The starting design is a nanobody modelled against a START domain-containing protein from Algoriphagus, sitting mainly on the target's beta strands.

Target sequence: MTFFSWILVTQQKDCELRKSADGIEVYTCKMEDSKINSIQSTFTVSSSFTTLSEALFDLNNFHKWQYKIIKTEMLKRISKDEFIYRAELETPWPVSNRDLILHVKMSQTATPQEYHFSAIGKPDFIPPREGFVRVPVSEAHWYIKVLDKNNIHIRHSILIDPGGSIPSWLMNLSLAEGPYETFKNLRNYLGSER

Starting nanobody: QVQLVQSGGGLVQAGGSLRLSCAASVRIFSFVRVGWYRQAPGKQRELVADIIRFFRDIYADSGKGRFTISRDNAKNTVYLQMNRLKPEDTAVYYCHALSVGVDNTHAWGQGTQVTVSS

Predicted starting complex, target first:
Amino acid sequence: MTFFSWILVTQQKDCELRKSADGIEVYTCKMEDSKINSIQSTFTVSSSFTTLSEALFDLNNFHKWQYKIIKTEMLKRISKDEFIYRAELETPWPVSNRDLILHVKMSQTATPQEYHFSAIGKPDFIPPREGFVRVPVSEAHWYIKVLDKNNIHIRHSILIDPGGSIPSWLMNLSLAEGPYETFKNLRNYLGSER
Amino acid sequence: QVQLVQSGGGLVQAGGSLRLSCAASVRIFSFVRVGWYRQAPGKQRELVADIIRFFRDIYADSGKGRFTISRDNAKNTVYLQMNRLKPEDTAVYYCHALSVGVDNTHAWGQGTQVTVSS
């Protein structure tokens, strides 16, 4: 019997609605055999796919819509639809700021006009940076369904362990207010046209 | 190379039940997405149900409340339980998996016929 024969990757269950405003819904969902809940969101944006895709790869402007992003840094470009980058996350003093190393990729699914954008943590890609706690686990998925030329439905999930000690009030912000603000800001950002 | 081998299916009377199985050659947790599509004659292939990593399972409206997707990671198998079957559910059912990361890999099962008679 191998070690992997005993590991169950369990189905997601029990979701709690945390925020519902402006057509943005944010849930926390318990994962069997995991101490970490996933955060799941659904919303619609008024945008073409090209504009949305450009925003998702426009590192220098992530601070304009992604909650608490201070700064980004390209680490490796693999293609126009795939790269590895570093992001700095601001936390309230005296909690140490975090950095993330993310491998992102856009791909088309088996369904026409449906796309998958993944952001998968690669915490060992570069050495730790002074002044930051490296996030050890982060995996996010965007399920993008193009409804028409100007309307996109998005389902988003993230599982994240921010590392170190995090006060419960900051975790609560991350559970609902962070995603809500990010997606509200994204909607506004896409409306300003590039 | 990922292989998906399907079993189950067949002929059933309306109101009956079937369970479809899809066995994978690799561990299922390697998939970002794994689920079921169906295609009736003369129609486009459509999603039936999907297990998405770190997300609620997705069901098409046509089978919502009647169909249940599940997985058994020890057996590397995904199931579609179909209850209260209707003639409109007659189609070829396909298992599909998507892996992302190192390589984006689409894998398809061979298909299984489900026929629901009135």
């Amino acid at each position: 019997m191998t070690f992997f024969s005993w590991i169950l990757v369990t189905q997601q269950k029990d979701c709690e609605l945390r925020k519902s405003a402006d057509g943005i819904e944010v849930y926390t969902c318990k994962m069997e055999d995991s101490k970490i809940n996933s955060i799941q969101s659904t919303f619609t944006v008024s945008s073409s796919f090209t504009t949305l895709s450009e925003a998702l790869f426009d590192l220098n402007n992530f601070h304009k819509w992604q909650y608490k992003i201070i700064k980004t840094e390209m680490l490796k470009r693999i293609s126009k639809d795939e790269f590895i980058y570093r992001a700095e996350l601001e936390t309230p003093w005296p909690v140490s700021n975090r950095d993330l190393i993310l491998h992102v990729k856009m791909s088309q699914t088996a369904t026409p006009q449906e796309y998958h954008f993944s952001a998968i943590g690669k915490p060992d890609f570069i050495p730790p940076r002074e002044g930051f706690v490296r996030v050890p686990v982060s995996e996010a998925h965007w399920y993008i369904k193009v409804l028409d030329k100007n309307n996109i439905h998005i389902r988003h999930s993230i599982l994240i362990d921010p590392g170190g000690s995090i006060p419960s009030w900051l975790m609560n912000l991350s559970l609902a207010e962070g995603p809500y603000e990010t997606f509200k800001n994204l909607r506004n950002y896409l409306g300003s046209e590039r | 190379q990922v292989q998906l081998v399907q079993s189950g299916g067949g002929l059933v009377q309306a109101g009956g039940s079937l369970r479809l199985s899809c066995a994978a050659s690799v561990r299922i947790f390697s998939f970002v997405r794994v689920g079921w599509y169906r295609q009736a004659p003369g129609k486009q292939r459509e999603l039936v149900a999907d297990i998405i990593r770190f997300f609620r399972d997705i069901y098409a409206d046509s089978g919502k409340g009647r169909f249940t997707i599940s997985r058994d990671n020890a057996k590397n198998t995904v199931y579609l339980q179909m209850n209260r079957l209707k003639p409109e559910d007659t189609a070829v059912y396909y298992c599909h998996a998507l892996s992302v990361g190192v390589d984006n890999t689409h894998a398809w099962g061979q298909g299984t016929q489900v026929t629901v008679s009135s």

Residues are numbered sequentially along each chain, not by an antibody scheme. The binder's CDR2 lies across the strands around target Gln40, Glu139, Tyr143 and Arg155, with CDR1 alongside, while CDR3 and the framework meet the target's loop at Thr109 to Thr111. Every effect described here rests on prediction: structures and outcomes alike are computed, not measured. Each mutant is built on, and compared with, the best design so far, called the template.

## Mutant 1: positions 32 and 55

Valine 32 in CDR1 goes to asparagine, and phenylalanine 55 in CDR2 to leucine. Val32 rests on target His116 and His141, and Phe55 on Gln40 and Arg155 to Ser157. Engineered into the template, the pair loosens predicted binding sharply. No reliable pose emerges, and lost nonpolar contact at either position could be responsible.

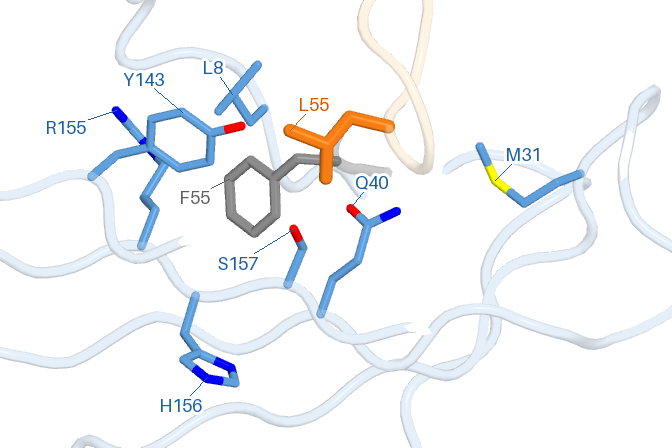
Phenylalanine 55 to leucine near target Gln40 and Arg155, with the old side chain gray, the new one orange and target residues blue. Only one of the repeated predictions is pictured each time, with dashes for its possible hydrogen bonds; some don't hold up in repeat predictions, and the text doesn't count them.

## Mutant 2: positions 52 and 55

In CDR2, isoleucine 52, which touches target Tyr143, becomes leucine, and phenylalanine 55 becomes isoleucine. Predicted binding drops steeply, leaving the placement uncertain. Both mutants so far remove the ring at 55, which hints that it matters, though neither isolates it.

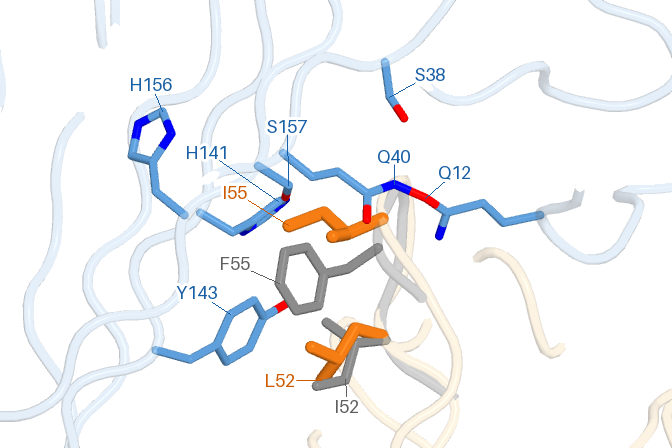
Isoleucine 52 to leucine and phenylalanine 55 to isoleucine, laid onto the template's pose near target Gln40 and Tyr143.

## Mutant 3: position 53

Arginine 53, which forms a salt bridge from CDR2 to target Glu139, changes to threonine. The variant is predicted to be strongly affinity-lowering. It finds no convincing pose, probably because short, neutral threonine cannot replace that charge pair.

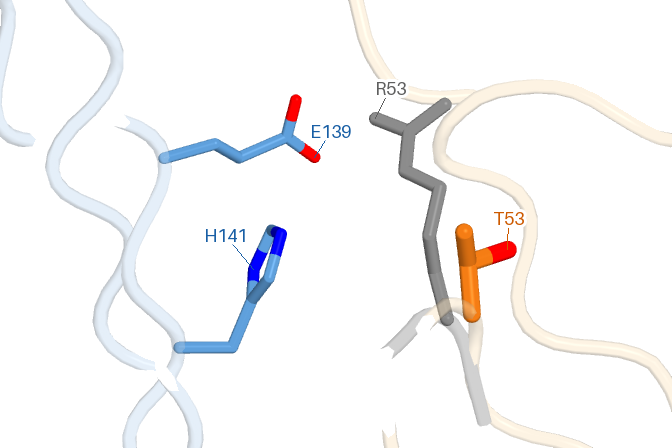
Arginine 53 to threonine, laid onto the template's pose beside target Glu139 and His141.

## Mutant 4: positions 54 and 56

Two CDR2 residues change: phenylalanine 54 to leucine and arginine 56 to phenylalanine. Phe54 lies against target Met31, Glu139 and Leu159, and Arg56 against Cys15 and Tyr27. Together the substitutions tighten predicted binding, and this becomes the template.

The pose shifts. Leu54 contacts target Glu139, His141 and Leu159, and its backbone hydrogen-bonds to Ser157 as well as Gln40. Phe56 spreads over Thr10 to Lys13, Cys15 and Cys29, while binder Val100 gains target Lys105. A better overall fit is plausible, but neither substitution can take sole credit.

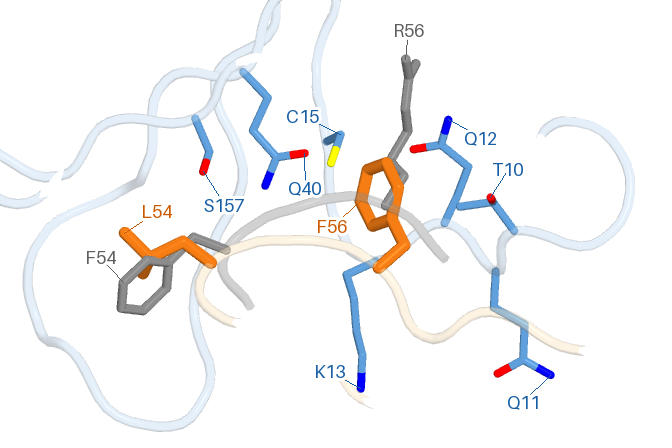
Phenylalanine 54 to leucine and arginine 56 to phenylalanine, with target Thr10 to Lys13, Gln40 and Ser157.

## Mutant 5: position 96

Histidine 96 in CDR3, which leans on target Ala110, becomes alanine. Modelled binding falls sharply, with no dependable pose. A methyl group is probably too small to support the target's loop.

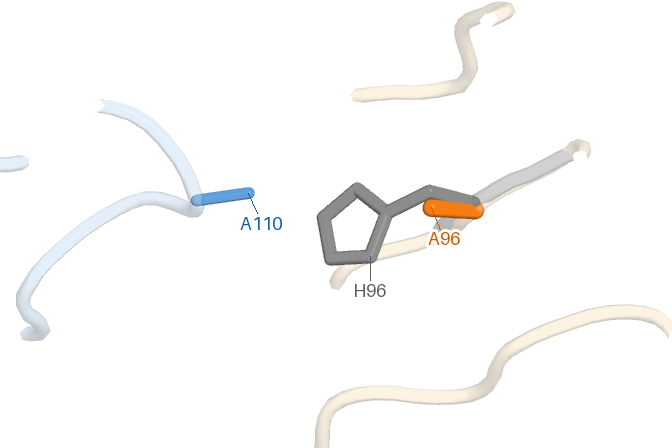
Histidine 96 to alanine, laid onto the template's pose next to target Ala110.

## Mutant 6: positions 54 and 58

Leucine 54 goes to valine, and isoleucine 58, a CDR2 residue now touching target Trp6, to glutamate. The variant is expected to be strongly affinity-lowering and cannot be placed reliably. Valine's shorter reach or a charge beside the target's tryptophan could explain it.

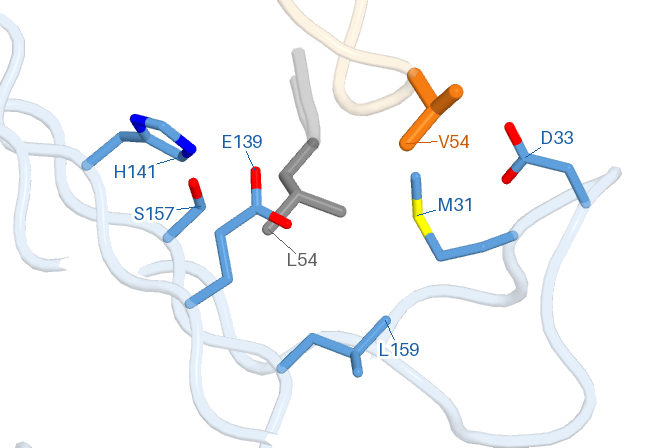
Leucine 54 to valine, laid onto the template's pose among target Met31, Glu139, His141 and Leu159.

## Mutant 7: position 59

Tyrosine 59 in CDR2, which has no consistent contact with the target, becomes glutamate. The substitution greatly loosens predicted binding, and the pose becomes uncertain. Contacts do not explain this; the tyrosine may support the nanobody's own structure.

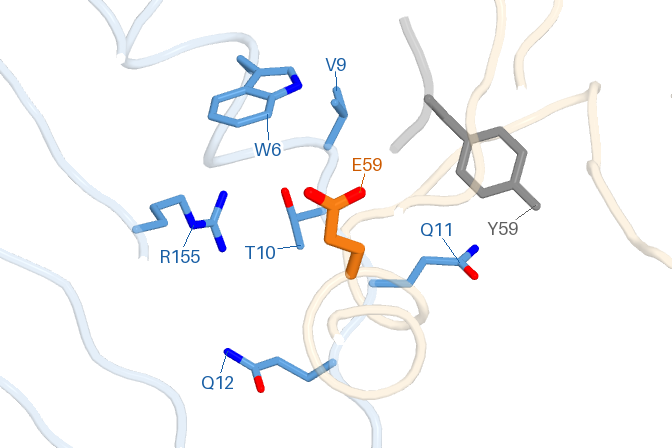
Tyrosine 59 to glutamate, laid onto the template's pose with target Trp6, Gln11 and Arg155.

## Mutant 8: positions 56 and 57

Phenylalanine 56 becomes histidine, and aspartate 57 becomes glutamate. Phe56 covers the target patch around Gln12 and Cys15, while Asp57 only grazes Val9 and Gln11. Predicted binding drops, and no clear pose remains. A more polar ring may suit that patch less well, though the longer acid could also contribute.

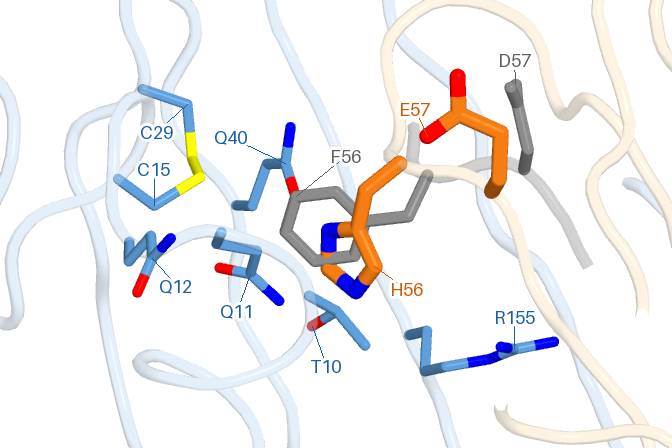
Phenylalanine 56 to histidine and aspartate 57 to glutamate, near target Gln11, Gln12 and Cys15.

## Mutant 9: positions 54 and 100

Leucine 54 changes to valine, and valine 100, CDR3's contact with target Lys105, to leucine. The variant is predicted to be markedly affinity-lowering, without a trustworthy pose. Suspicion falls on Val54, shared with mutant 6, but Leu100 is not cleared.

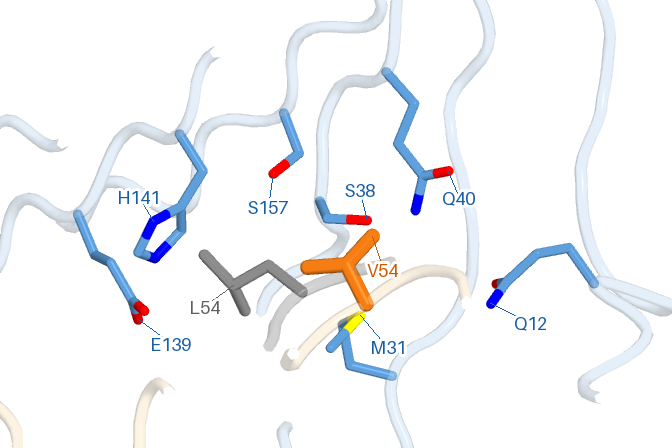
Leucine 54 to valine, with target Met31, Gln40, Glu139 and His141.

## Mutant 10: position 32

Valine 32, resting on target His116, becomes tyrosine. In the template, this substitution loosens computed binding severely. The nanobody has no settled placement, perhaps because the large ring lacks room.

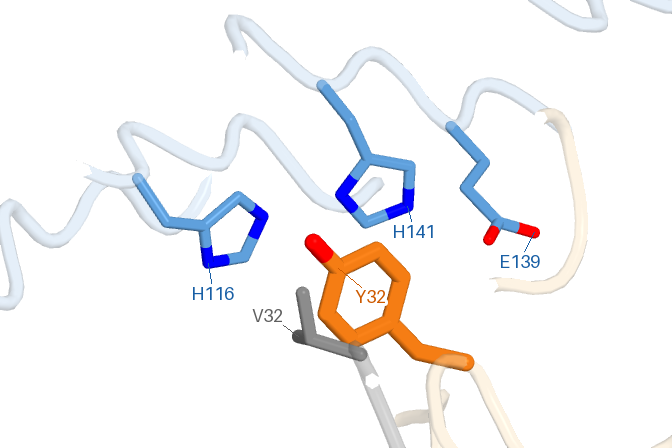
Valine 32 to tyrosine, beside target His116, Glu139 and His141.

## Mutant 11: position 106

Histidine 106 in CDR3 goes to arginine. The histidine hydrogen-bonds to the backbone of target Gln108 and touches Thr109. Predicted binding drops steeply, with no reliable pose. Long, flexible arginine probably cannot reproduce that close-range geometry.

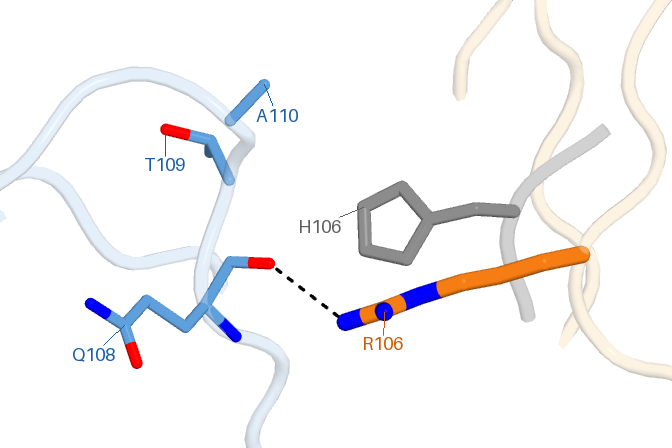
Histidine 106 to arginine, beside target Gln108, Thr109 and Ala110.

## Mutant 12: position 55

Phenylalanine 55, now against target Gln40, Tyr143 and Arg155, becomes tryptophan. The variant is predicted to be affinity-enhancing and takes over as the template. Trp55 keeps those partners and adds Ser157, although binder Phe56 loses target Thr10. The broader ring likely covers more of the strand surface.

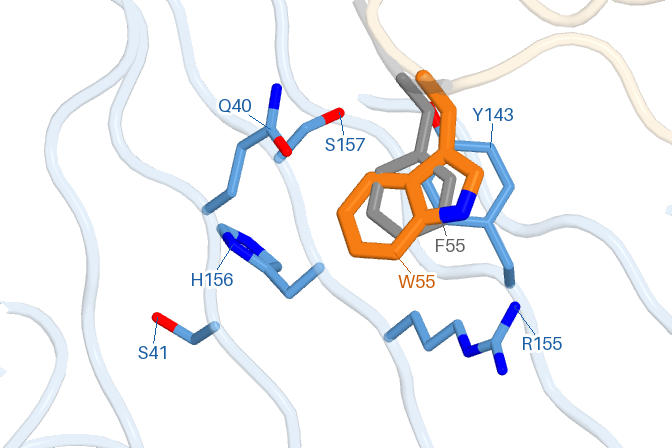
Phenylalanine 55 to tryptophan, with target Gln40, Tyr143, Arg155 and Ser157.

## Mutant 13: positions 55 and 98

Tryptophan 55 returns to phenylalanine, and leucine 98, a CDR3 residue touching target His116, becomes aspartate. The pair greatly loosens modelled binding and leaves the pose in doubt. Earlier templates sit well with Phe55, so the likelier main cause is a charge replacing the nonpolar contact at 98.

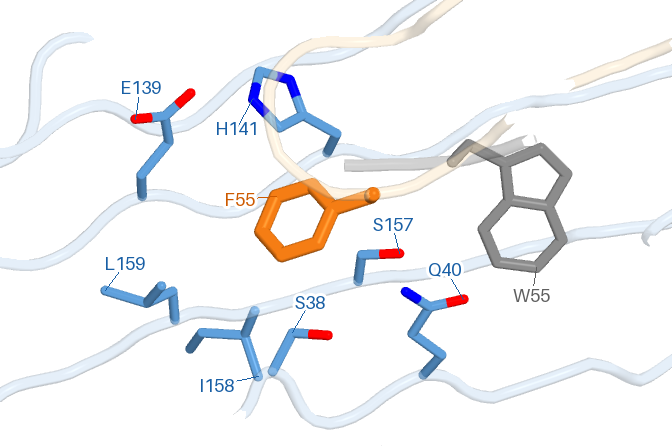
Tryptophan 55 to phenylalanine, with target Gln40, His141 and Ser157.

## Mutant 14: positions 33 and 103

Arginine 33 in CDR1 goes to glutamine, and aspartate 103 in CDR3 to glycine. Arg33 forms a salt bridge with target Glu114, whereas Asp103 has no regular partner. Predicted binding rises, and both substitutions carry forward.

Gln33 just brushes target Thr109 and Tyr143, and Gly103 still makes no lasting contact. Target Tyr143 trades binder Trp55 for Val32. The salt bridge appears dispensable here, but the contacts do not explain the gain or show which substitution supplies it.

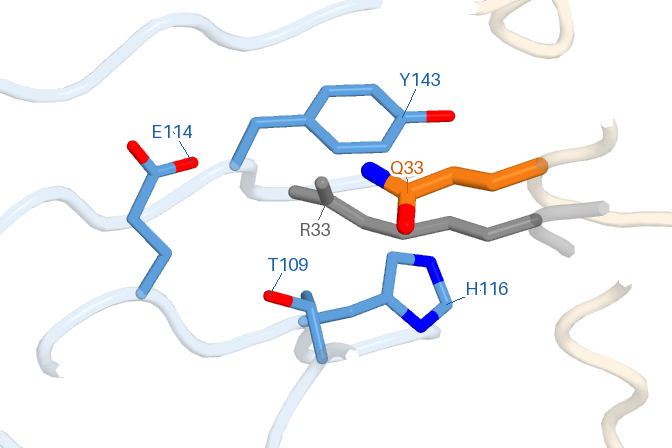
Arginine 33 to glutamine, with target Thr109, Glu114 and Tyr143.

## Mutant 15: positions 29 and 54

Phenylalanine 29 in CDR1 becomes tyrosine, and leucine 54 becomes valine. Phe29 makes no consistent target contact, while Leu54 nestles against target Met31, Glu139 and His141. The variant is predicted to be strongly affinity-lowering.

Tyr29 also stays out of contact. Val54 only skims the leucine's partners, and the backbone hydrogen bonds to target Gln40 and Ser157 disappear. Valine, shorter and branched next to the backbone, seems a poor fit in all three mutants carrying it, though it never appears alone.

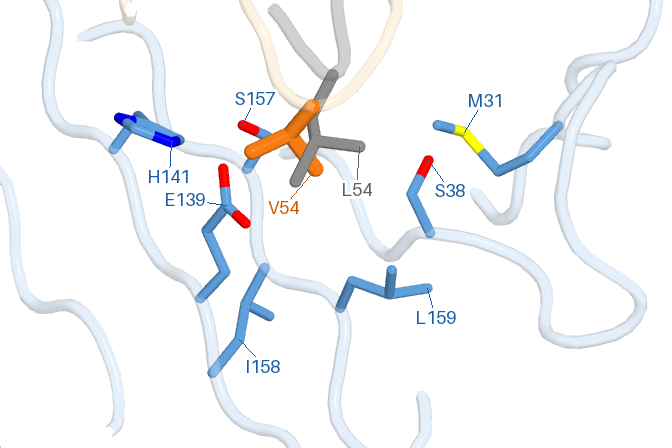
Leucine 54 to valine, among target Met31, Glu139, His141 and Ser157.

## Mutant 16: positions 96 and 106

Histidine 96 changes to tryptophan, and histidine 106 to asparagine. His96 touches target Ala110, and His106 holds Gln108 and Thr109. Together the substitutions loosen predicted binding. The pose shifts, with Trp96 reaching Thr109 as well as Ala110, while Asn106 loses hold of the target. The missing backbone hydrogen bond may outweigh the added packing.

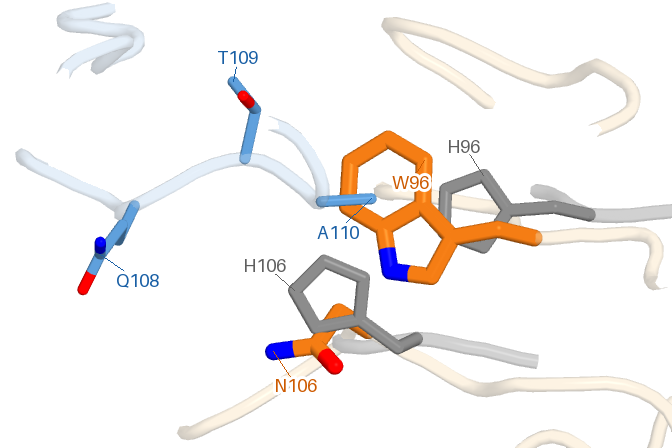
Histidine 96 to tryptophan and histidine 106 to asparagine, with target Gln108 to Ala110.

## Mutant 17: position 52

Isoleucine 52, lying against target Tyr143, becomes glutamine. Predicted binding rises, and the substitution is kept. Gln52 retains Tyr143 and hydrogen-bonds to target Arg155, though binder Val32 slips off Tyr143. The amide likely helps by offering the arginine an acceptor, which isoleucine lacks.

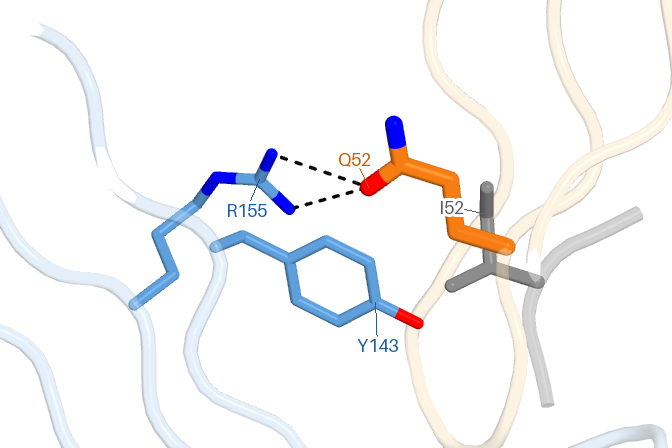
Isoleucine 52 to glutamine, with target Tyr143 and Arg155.

## What this target wants

Mutant 17 is the best design, with a confidently modelled interface and far better predicted binding than the start. It carries Gln33, Gln52, Leu54, Trp55, Phe56 and Gly103.

Final nanobody: QVQLVQSGGGLVQAGGSLRLSCAASVRIFSFVQVGWYRQAPGKQRELVADIQRLWFDIYADSGKGRFTISRDNAKNTVYLQMNRLKPEDTAVYYCHALSVGVGNTHAWGQGTQVTVSS

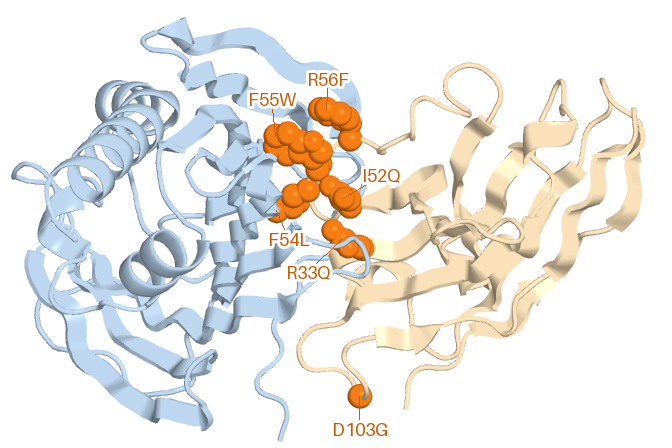
The final complex, with the target pale blue, the binder pale orange and side chains that differ from the start as orange spheres.

The predictions favor a CDR2 matched closely to the target's strands: a hydrogen-bond acceptor at binder position 52 for Arg155, arginine at 53 for Glu139, leucine at 54 with its backbone bonded to Gln40 and Ser157, and a large aromatic at 55. Phe56 is retained, but is not among the final model's main contacts.

Elsewhere they favor compact nonpolar Val32 and Leu98 against target His116, and Val100 against Lys105. Binder His96 and His106, with framework Tyr37 and Trp108, hold the target's Gln108 to Thr111. Position 33 can do without its charge.

They argue against a ring at 32, threonine at 53, glutamate at 59, alanine at 96 and arginine at 106. On weaker evidence from paired substitutions, they also disfavor valine at 54, aliphatic side chains at 55 and acids at 58 or 98.